The binder covered a mostly β-stranded surface of a DUF1636 family protein from Rhodobacterales, together with neighbouring loops and a short helical segment. It was a helical minibinder of 77 residues. All structures and binding outcomes described here were computational estimates, and none was measured.

Target sequence: MADTSAKKGDRFIVCTGCSGGADLAKALIGRVNVETTDCMNVCDKPISLAVRAEGKAAYLFTGVDPDTPEDIEAFAKLYAASPDGQIMDARPAGALRFCLVGRIPA

Starting binder sequence: MSDEEFLKIMKIMAKMDKVQKKMIKEFKKTGKSEESKKKFQEKMDKEMQEHFDKELKENGLPPRKIDFKFTLKWMLP

Predicted structure:
């Protein structure tokens, strides 16, 4: 990926190679700083979402529901409010918390 | 970390998700006590990191620690 201004700040990376990912990415335009990738290609899980920012912990989610972008938007507020990306209470993000695969330390 | 390296790590983690979720599902059928929860958290953290370390090595990536215990804090009541 080219280094652009889109790489600044909190980044929401959606896999569009599997069913539902393109719909989710579309629903997130204008709500979060969304970008797409084909390269996750793990089609046993319909949607993968990664959240990262320079200097912050990163999060990977799978099995994300394309019909509830509101949960992702709520997570985005929590993540933006966290300088190091650590989130102790993810309850505002609703069901998204149950899709977590892991946190990658900064 | 470069976008290329991050994407490789994401692919590895996504492949491991099925194993992780199966382990959690099986634990939910049986584990009720705080002692059994603690044992399961330690087991999952160790086993998932071992699998992740193997995948990192096979992909020529530097070692990284992933917080697999953290997932359980969000997923277990």

In the starting model, the binder's first helix lay across the target's strands, a loop ran alongside target Arg103 and Ile104, and the third helix reached target Phe98 and Leu100. Each mutant was built from the best design so far, the incumbent, and compared with it.

The mutant A14L/W74Y altered both contacting helices. Ala14 had touched target Val42, while Trp74 had lain among target Tyr59, Phe61, Phe75, Ile87, Ala90, Arg97 and Leu100. Predicted binding was improved, and both mutations were carried forward. Leu14 extended to target Ser48 and Leu60. Tyr74 touched target Ala90, Arg97 and Phe98 and formed a hydrogen bond to the Ala90 backbone. The larger side chain at position 14 plausibly covered more nonpolar surface, although neither mutation could be credited alone.

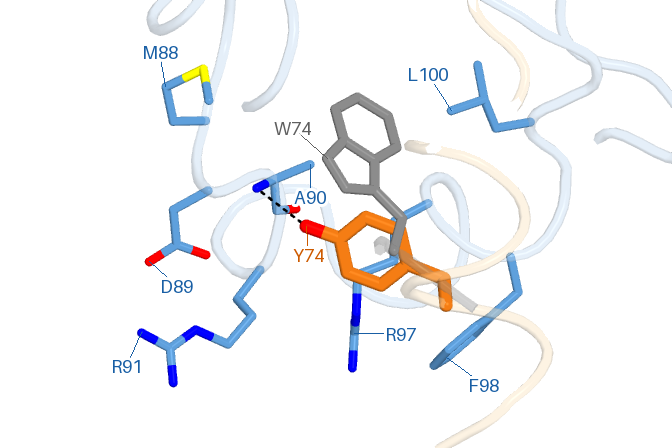
W74Y near target Ala90, Arg97 and Phe98, with the old side chain in gray, the new one in orange and target residues in blue. Each close-up shows one of several predicted models, with close polar atoms joined by dashes; the text follows the consensus of the predictions, so the two can differ.

S2T/F6Y changed a serine that only grazed target Arg52 and a first-helix phenylalanine seated against target Ala50, Arg52, Ala58 and Ile104. This mutant was predicted to bind worse. Thr2 remained peripheral, but Tyr6 lost Ala50, and binder Met1 lost its backbone hydrogen bond to Arg52. The added hydroxyl may have fitted poorly in this largely nonpolar site.

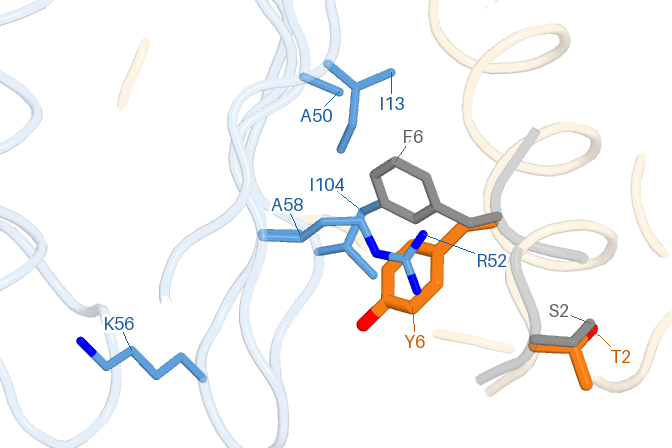
F6Y and S2T, with target Ala50, Arg52, Ala58 and Ile104.

F6H replaced the same phenylalanine on its own. Predicted binding was much weaker. The binder adopted a different pose, with His6 against target Ala90 and Arg97, away from the original site. A smaller, more polar ring was probably unable to hold the first helix in place.

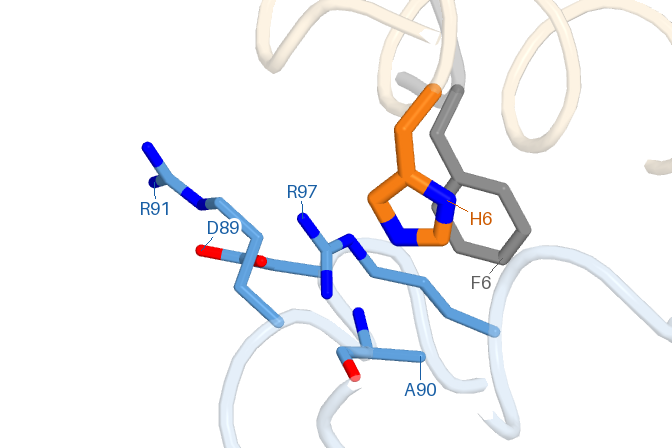
F6H near target Ala90 and Arg97, with the old binder overlaid on the new pose.

In Q41A/F70L, the second-helix Gln41 had made no lasting contact with the target, whereas the third-helix Phe70 had touched target Tyr59, Ala90 and Leu100. Predicted binding was stronger, and this mutant became the incumbent. Leu70 kept Tyr59 and Leu100 and added target Met88 and Arg103, while binder Lys21 gained a hydrogen bond to the Leu100 backbone. Leucine may have fitted better than the flat ring. Ala41 stayed clear of the target, but an indirect contribution through its tendency to form helix remained possible.

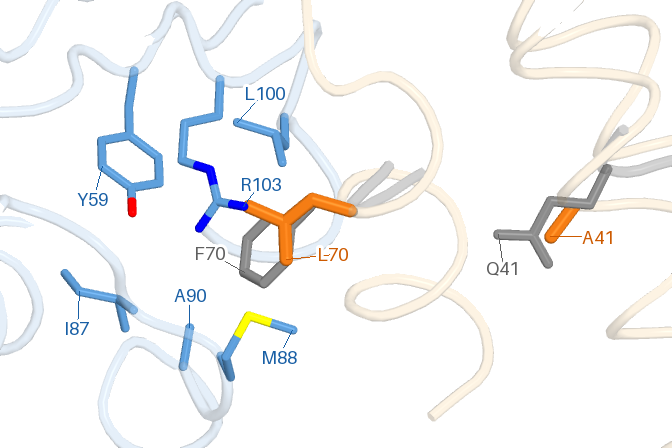
F70L, from Q41A/F70L, with target Tyr59, Met88, Leu100 and Arg103.

L70E/K73M replaced that leucine along with Lys73, which had rested against target Met88. Predicted binding was reduced. Glu70 formed a salt bridge with target Arg103 but lost Tyr59, Met88 and Leu100, and Met73 made no persistent contact. The new charge pair apparently did not repay the lost nonpolar packing.

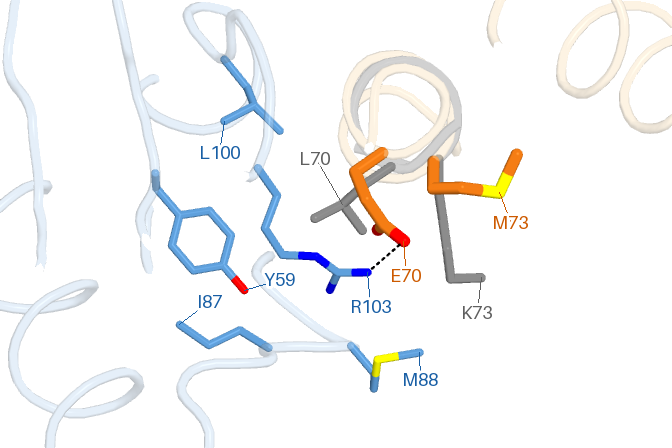
L70E and K73M, with target Tyr59, Met88, Leu100 and Arg103.

L70S/Y74P also removed Leu70, this time with Tyr74, which in the incumbent touched target Ala90, Arg97 and Leu100 and hydrogen-bonded to the Ile87 backbone. The mutant was predicted to bind worse. Neither new residue engaged the target, and binder Gln20 and Thr71 lost their hydrogen bonds to the target Val101 backbone. Serine offered little nonpolar surface, and proline may also have distorted the helix.

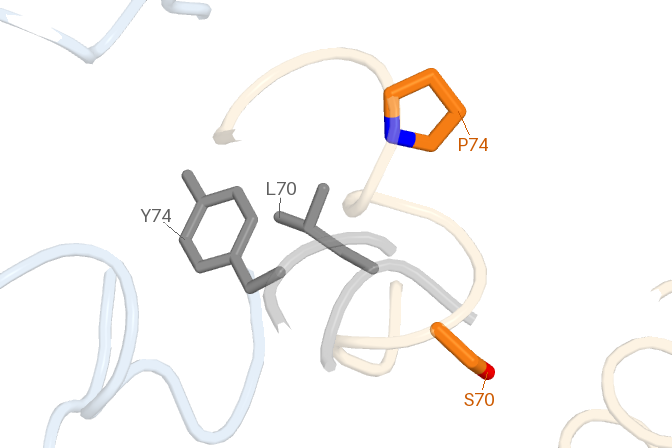
Y74P and L70S, with the old binder overlaid on the new pose and no target residue near enough to draw.

D67H/Y74K changed Tyr74 together with the loop residue Asp67, which had held target Arg103 through a salt bridge and a hydrogen bond between their backbones. Predicted binding was sharply reduced. The pose shifted and Lys74 lay clear of the target. His67 still hydrogen-bonded to Arg103 and touched target Pro105, but formed no salt bridge. Loss of the acid, the aromatic ring or both could have been responsible.

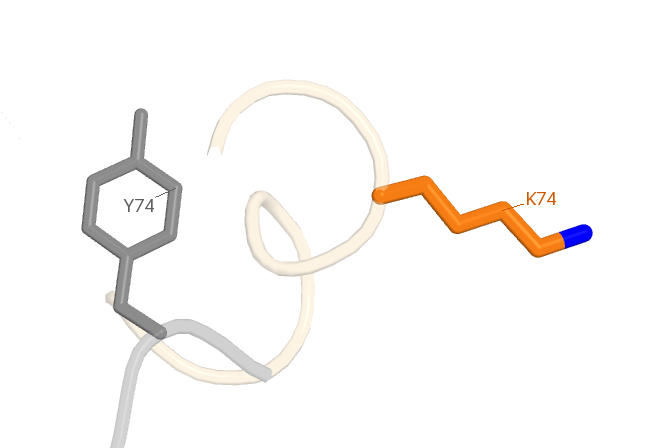
Y74K, with the old binder overlaid on the new pose and no target residue near enough to draw.

T71S/Y74W restored the original tryptophan and shortened Thr71, which had touched target Leu100 and hydrogen-bonded to the Val101 backbone. Predicted binding was essentially unchanged, and the incumbent was retained. Ser71 kept Leu100 but lost the hydrogen bond, while Trp74 regained its broad site, including target Tyr59, Phe61 and Phe75. Either the two effects offset each other or both aromatic residues served about equally well.

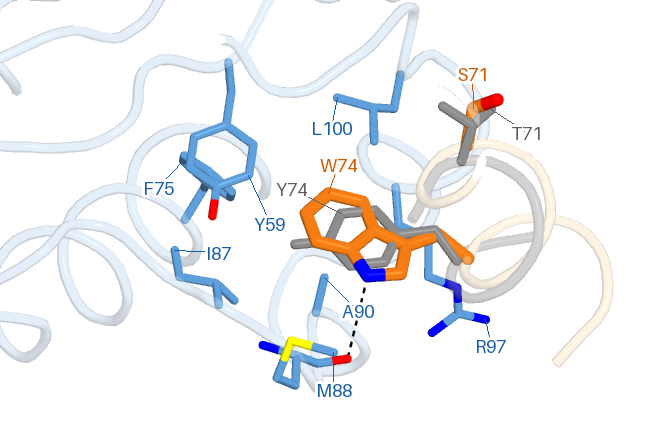
Y74W and T71S, with target Tyr59, Phe75, Ile87, Ala90, Arg97 and Leu100.

L7A/D67S trimmed the first-helix Leu7, which had only brushed target Thr37, and replaced Asp67, the partner of target Arg103. Predicted binding was far weaker. Ala7 was out of contact. Ser67 kept the backbone hydrogen bond without the salt bridge, and binder Leu70 also lost Arg103. Because Leu7 had been marginal, the missing negative charge was the likelier cause.

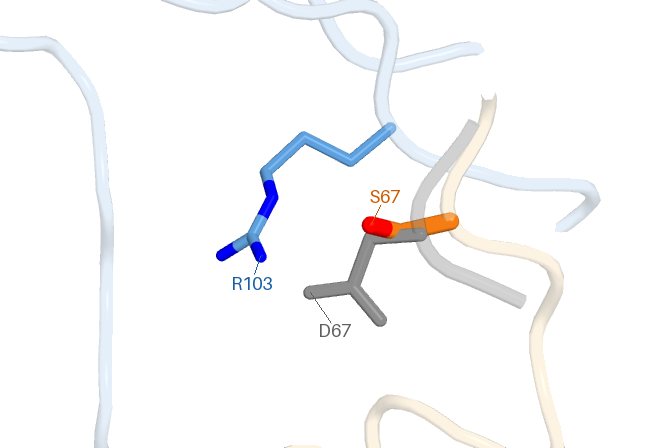
D67S beside target Arg103.

L14M/L70H exchanged Leu14, then against target Asn41, Leu60 and Thr62, and Leu70, against target Tyr59, Met88, Leu100 and Arg103. This mutant was predicted to bind much worse. Met14 only skimmed target Ser48 and Leu60, His70 disengaged, and hydrogen bonds from binder Lys21, Thr71 and Tyr74 to the target backbone disappeared. Compact, branched nonpolar side chains seemed to suit both sites, though their contributions were not separated.

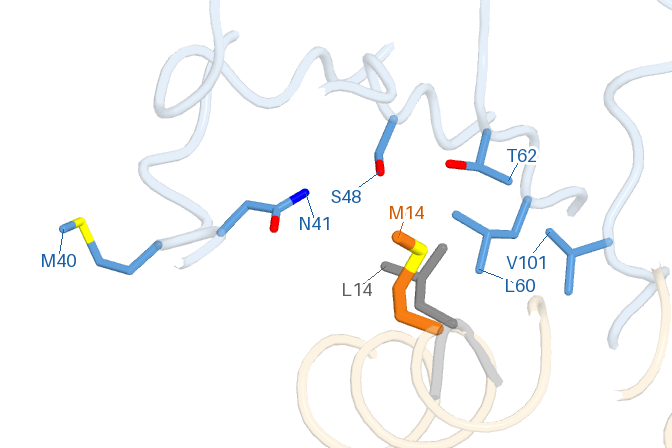
L14M, with target Asn41, Ser48, Leu60 and Thr62.

D3E/I66R lengthened Asp3, which had formed salt bridges from the first helix to target Arg11 and Arg52, and replaced the loop residue Ile66, which had lain against target Ile104. Predicted binding was reduced. Glu3 preserved both salt bridges, whereas Arg66 left Ile104 and made only glancing contact with target Arg103 and Pro105. The loss more probably arose at position 66, where a positive charge near Arg103 replaced a nonpolar contact.

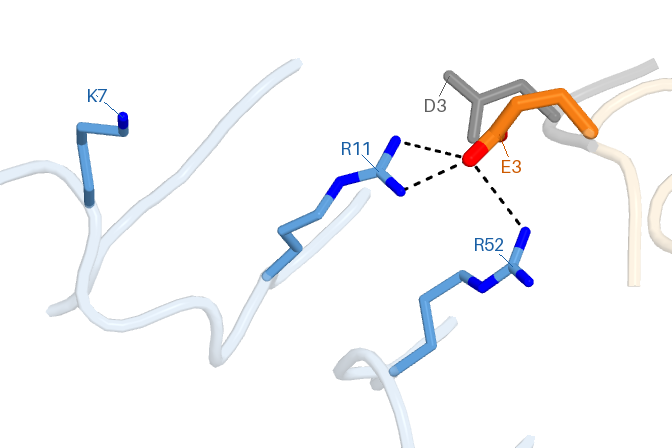
D3E, with target Lys7, Arg11 and Arg52.

In M13I/K65P, the first-helix Met13 had spanned target Leu60, Val101, Gly102 and Ile104, and the loop residue Lys65 had scarcely reached target Pro105. Weaker binding was predicted. Pro65 settled against Pro105, but Ile13 lost Gly102. The shorter, β-branched isoleucine may have followed the strand less closely than methionine, or proline may have strained the loop.

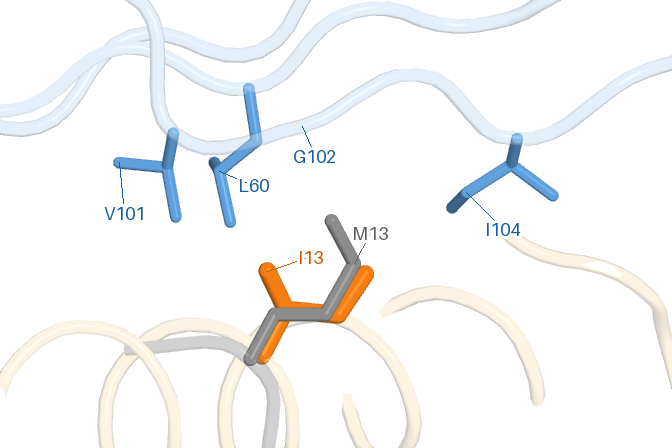
M13I, with target Leu60, Val101, Gly102 and Ile104.

F6M placed a flexible nonpolar chain where Phe6 had met target Ala50, Arg52, Ala58 and Ile104. The mutant was predicted to bind worse. Met6 retained Arg52 and Ile104 but reached neither alanine. Together with the tyrosine and histidine results, this suggested that the site favored both the shape and the nonpolar character of a phenyl ring.

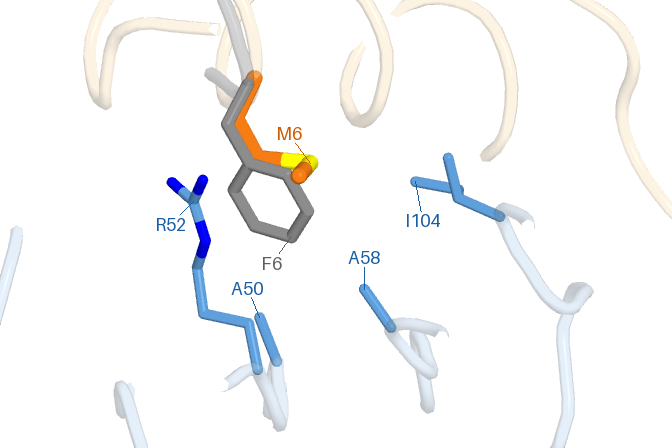
F6M, with target Ala50, Arg52, Ala58 and Ile104.

L7I/D67K altered Leu7, at the edge of target Thr37, and reversed the charge of Asp67 opposite target Arg103. Predicted binding was greatly reduced. Ile7 was as peripheral as leucine, and Lys67 kept the backbone hydrogen bond but could not form the salt bridge. Histidine, serine and lysine had each accompanied a large predicted loss, implicating the missing acid, although none was tested alone.

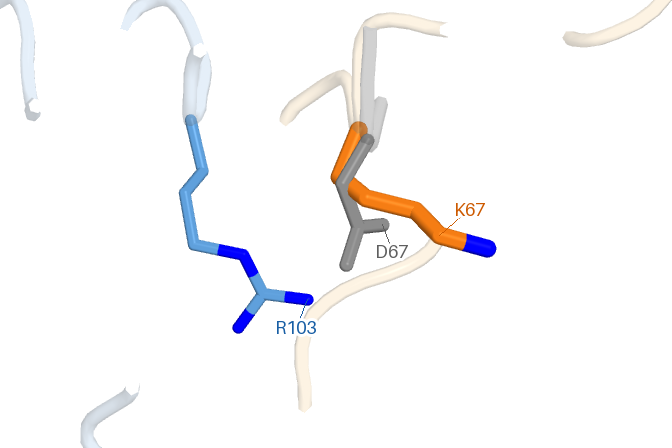
D67K beside target Arg103.

L7H/M10Y changed Leu7 and its first-helix neighbour Met10, which had touched target Ala50 and Leu60. Predicted binding was much weaker. The binder docked differently, with Tyr10 against target Ile87, Ala90 and Leu100 and His7 loosely near target Met88, Asp89 and Arg91. Tyrosine may have been too bulky for the methionine's site, but the rearranged contacts could not establish this.

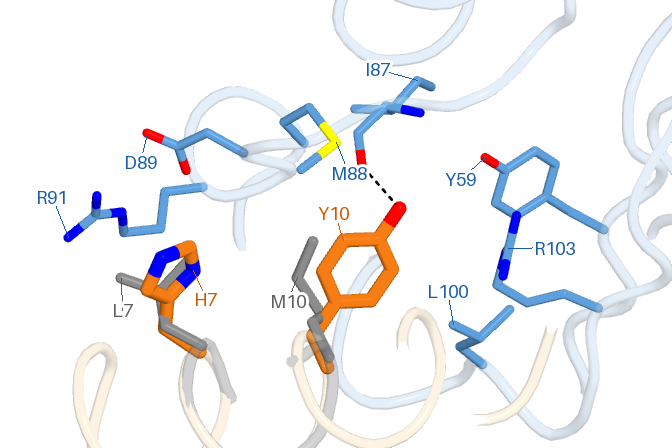
M10Y and L7H near target Ile87, Met88, Arg91 and Leu100, with the old binder overlaid on the new pose.

Y74E replaced only the tyrosine that had contacted target Ile87, Ala90, Arg97 and Leu100. Predicted binding was reduced. Glu74 made no stable contact, even with Arg97, and binder Leu70 lost target Leu100. As with proline and lysine, removing the aromatic ring left the site vacant, and that ring had probably helped to seat the third helix.

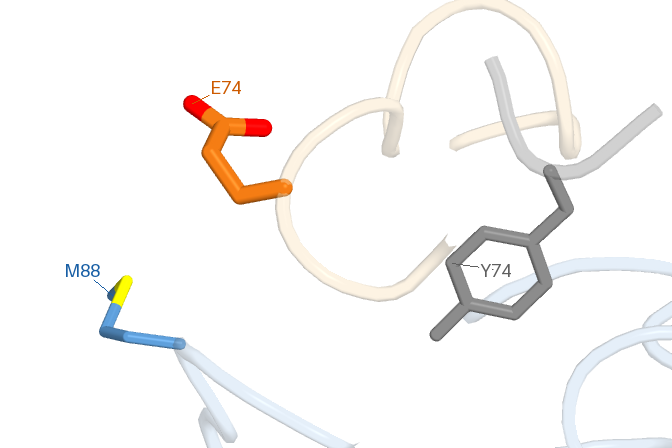
Y74E near target Met88, with the old binder overlaid on the new pose.

M75I changed the third-helix methionine that had lain against target Phe98. This mutant was predicted to bind better and became the incumbent. Ile75 kept the Phe98 contact. Elsewhere, binder Lys18 gained a salt bridge with target Asp44, and binder Gln20 lost its hydrogen bond to the target Val101 backbone. The less flexible side chain may have helped, but the contacts did not clearly explain the gain, since that salt bridge had also appeared in mutants predicted to bind worse.

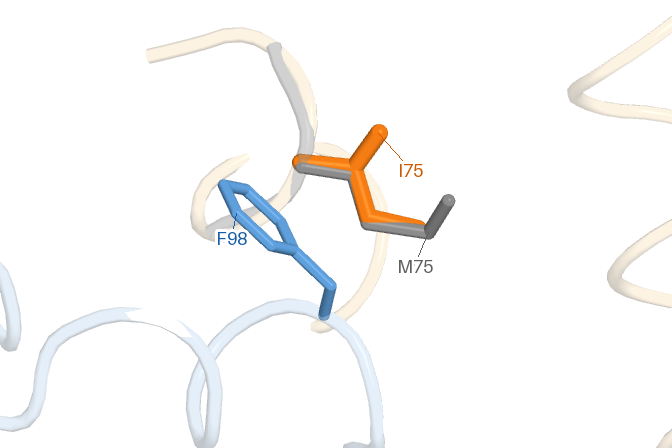
M75I beside target Phe98.

The best design overall carried A14L/Q41A/F70L/W74Y/M75I. It was predicted to bind far better than the starting design, and its interface was modelled with confidence.

Final binder sequence: MSDEEFLKIMKIMLKMDKVQKKMIKEFKKTGKSEESKKKFAEKMDKEMQEHFDKELKENGLPPRKIDFKLTLKYILP

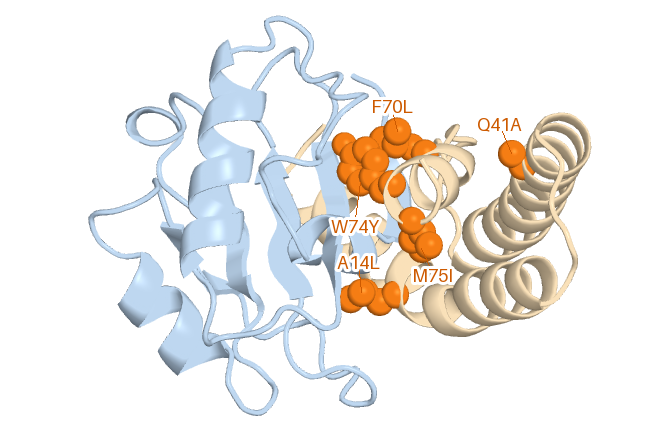
The final complex, with the target in pale blue, the binder in pale orange and side chains that differ from the start as orange spheres.

The predictions favored a nonpolar face on the binder's first helix, with Phe6 in the target site formed by Ala50, Arg52, Ala58 and Ile104, and Met10, Met13 and Leu14 along the strands around target Leu60 and Gly102. On the third helix, they favored Leu70 against target Leu100, tyrosine or possibly tryptophan at position 74 near target Ala90 and Arg97, and Ile75 against target Phe98. Binder Ile66 added a nonpolar contact with target Ile104.

Acidic residues suited the target's basic patches. Binder Asp3 paired with target Lys7, Arg11 and Arg52, and the predictions supported keeping Asp67 opposite target Arg103, although that contact was not evident in the final model. They disfavored the tested replacements for Phe6, tyrosine at position 10, arginine at position 66, polar or charged residues at position 70, nonaromatic residues at position 74, and removal of the acid at position 67. Only the preferences at positions 6, 74 and 75 had support from single mutations, and the rest were inferred from paired changes or modelled contacts.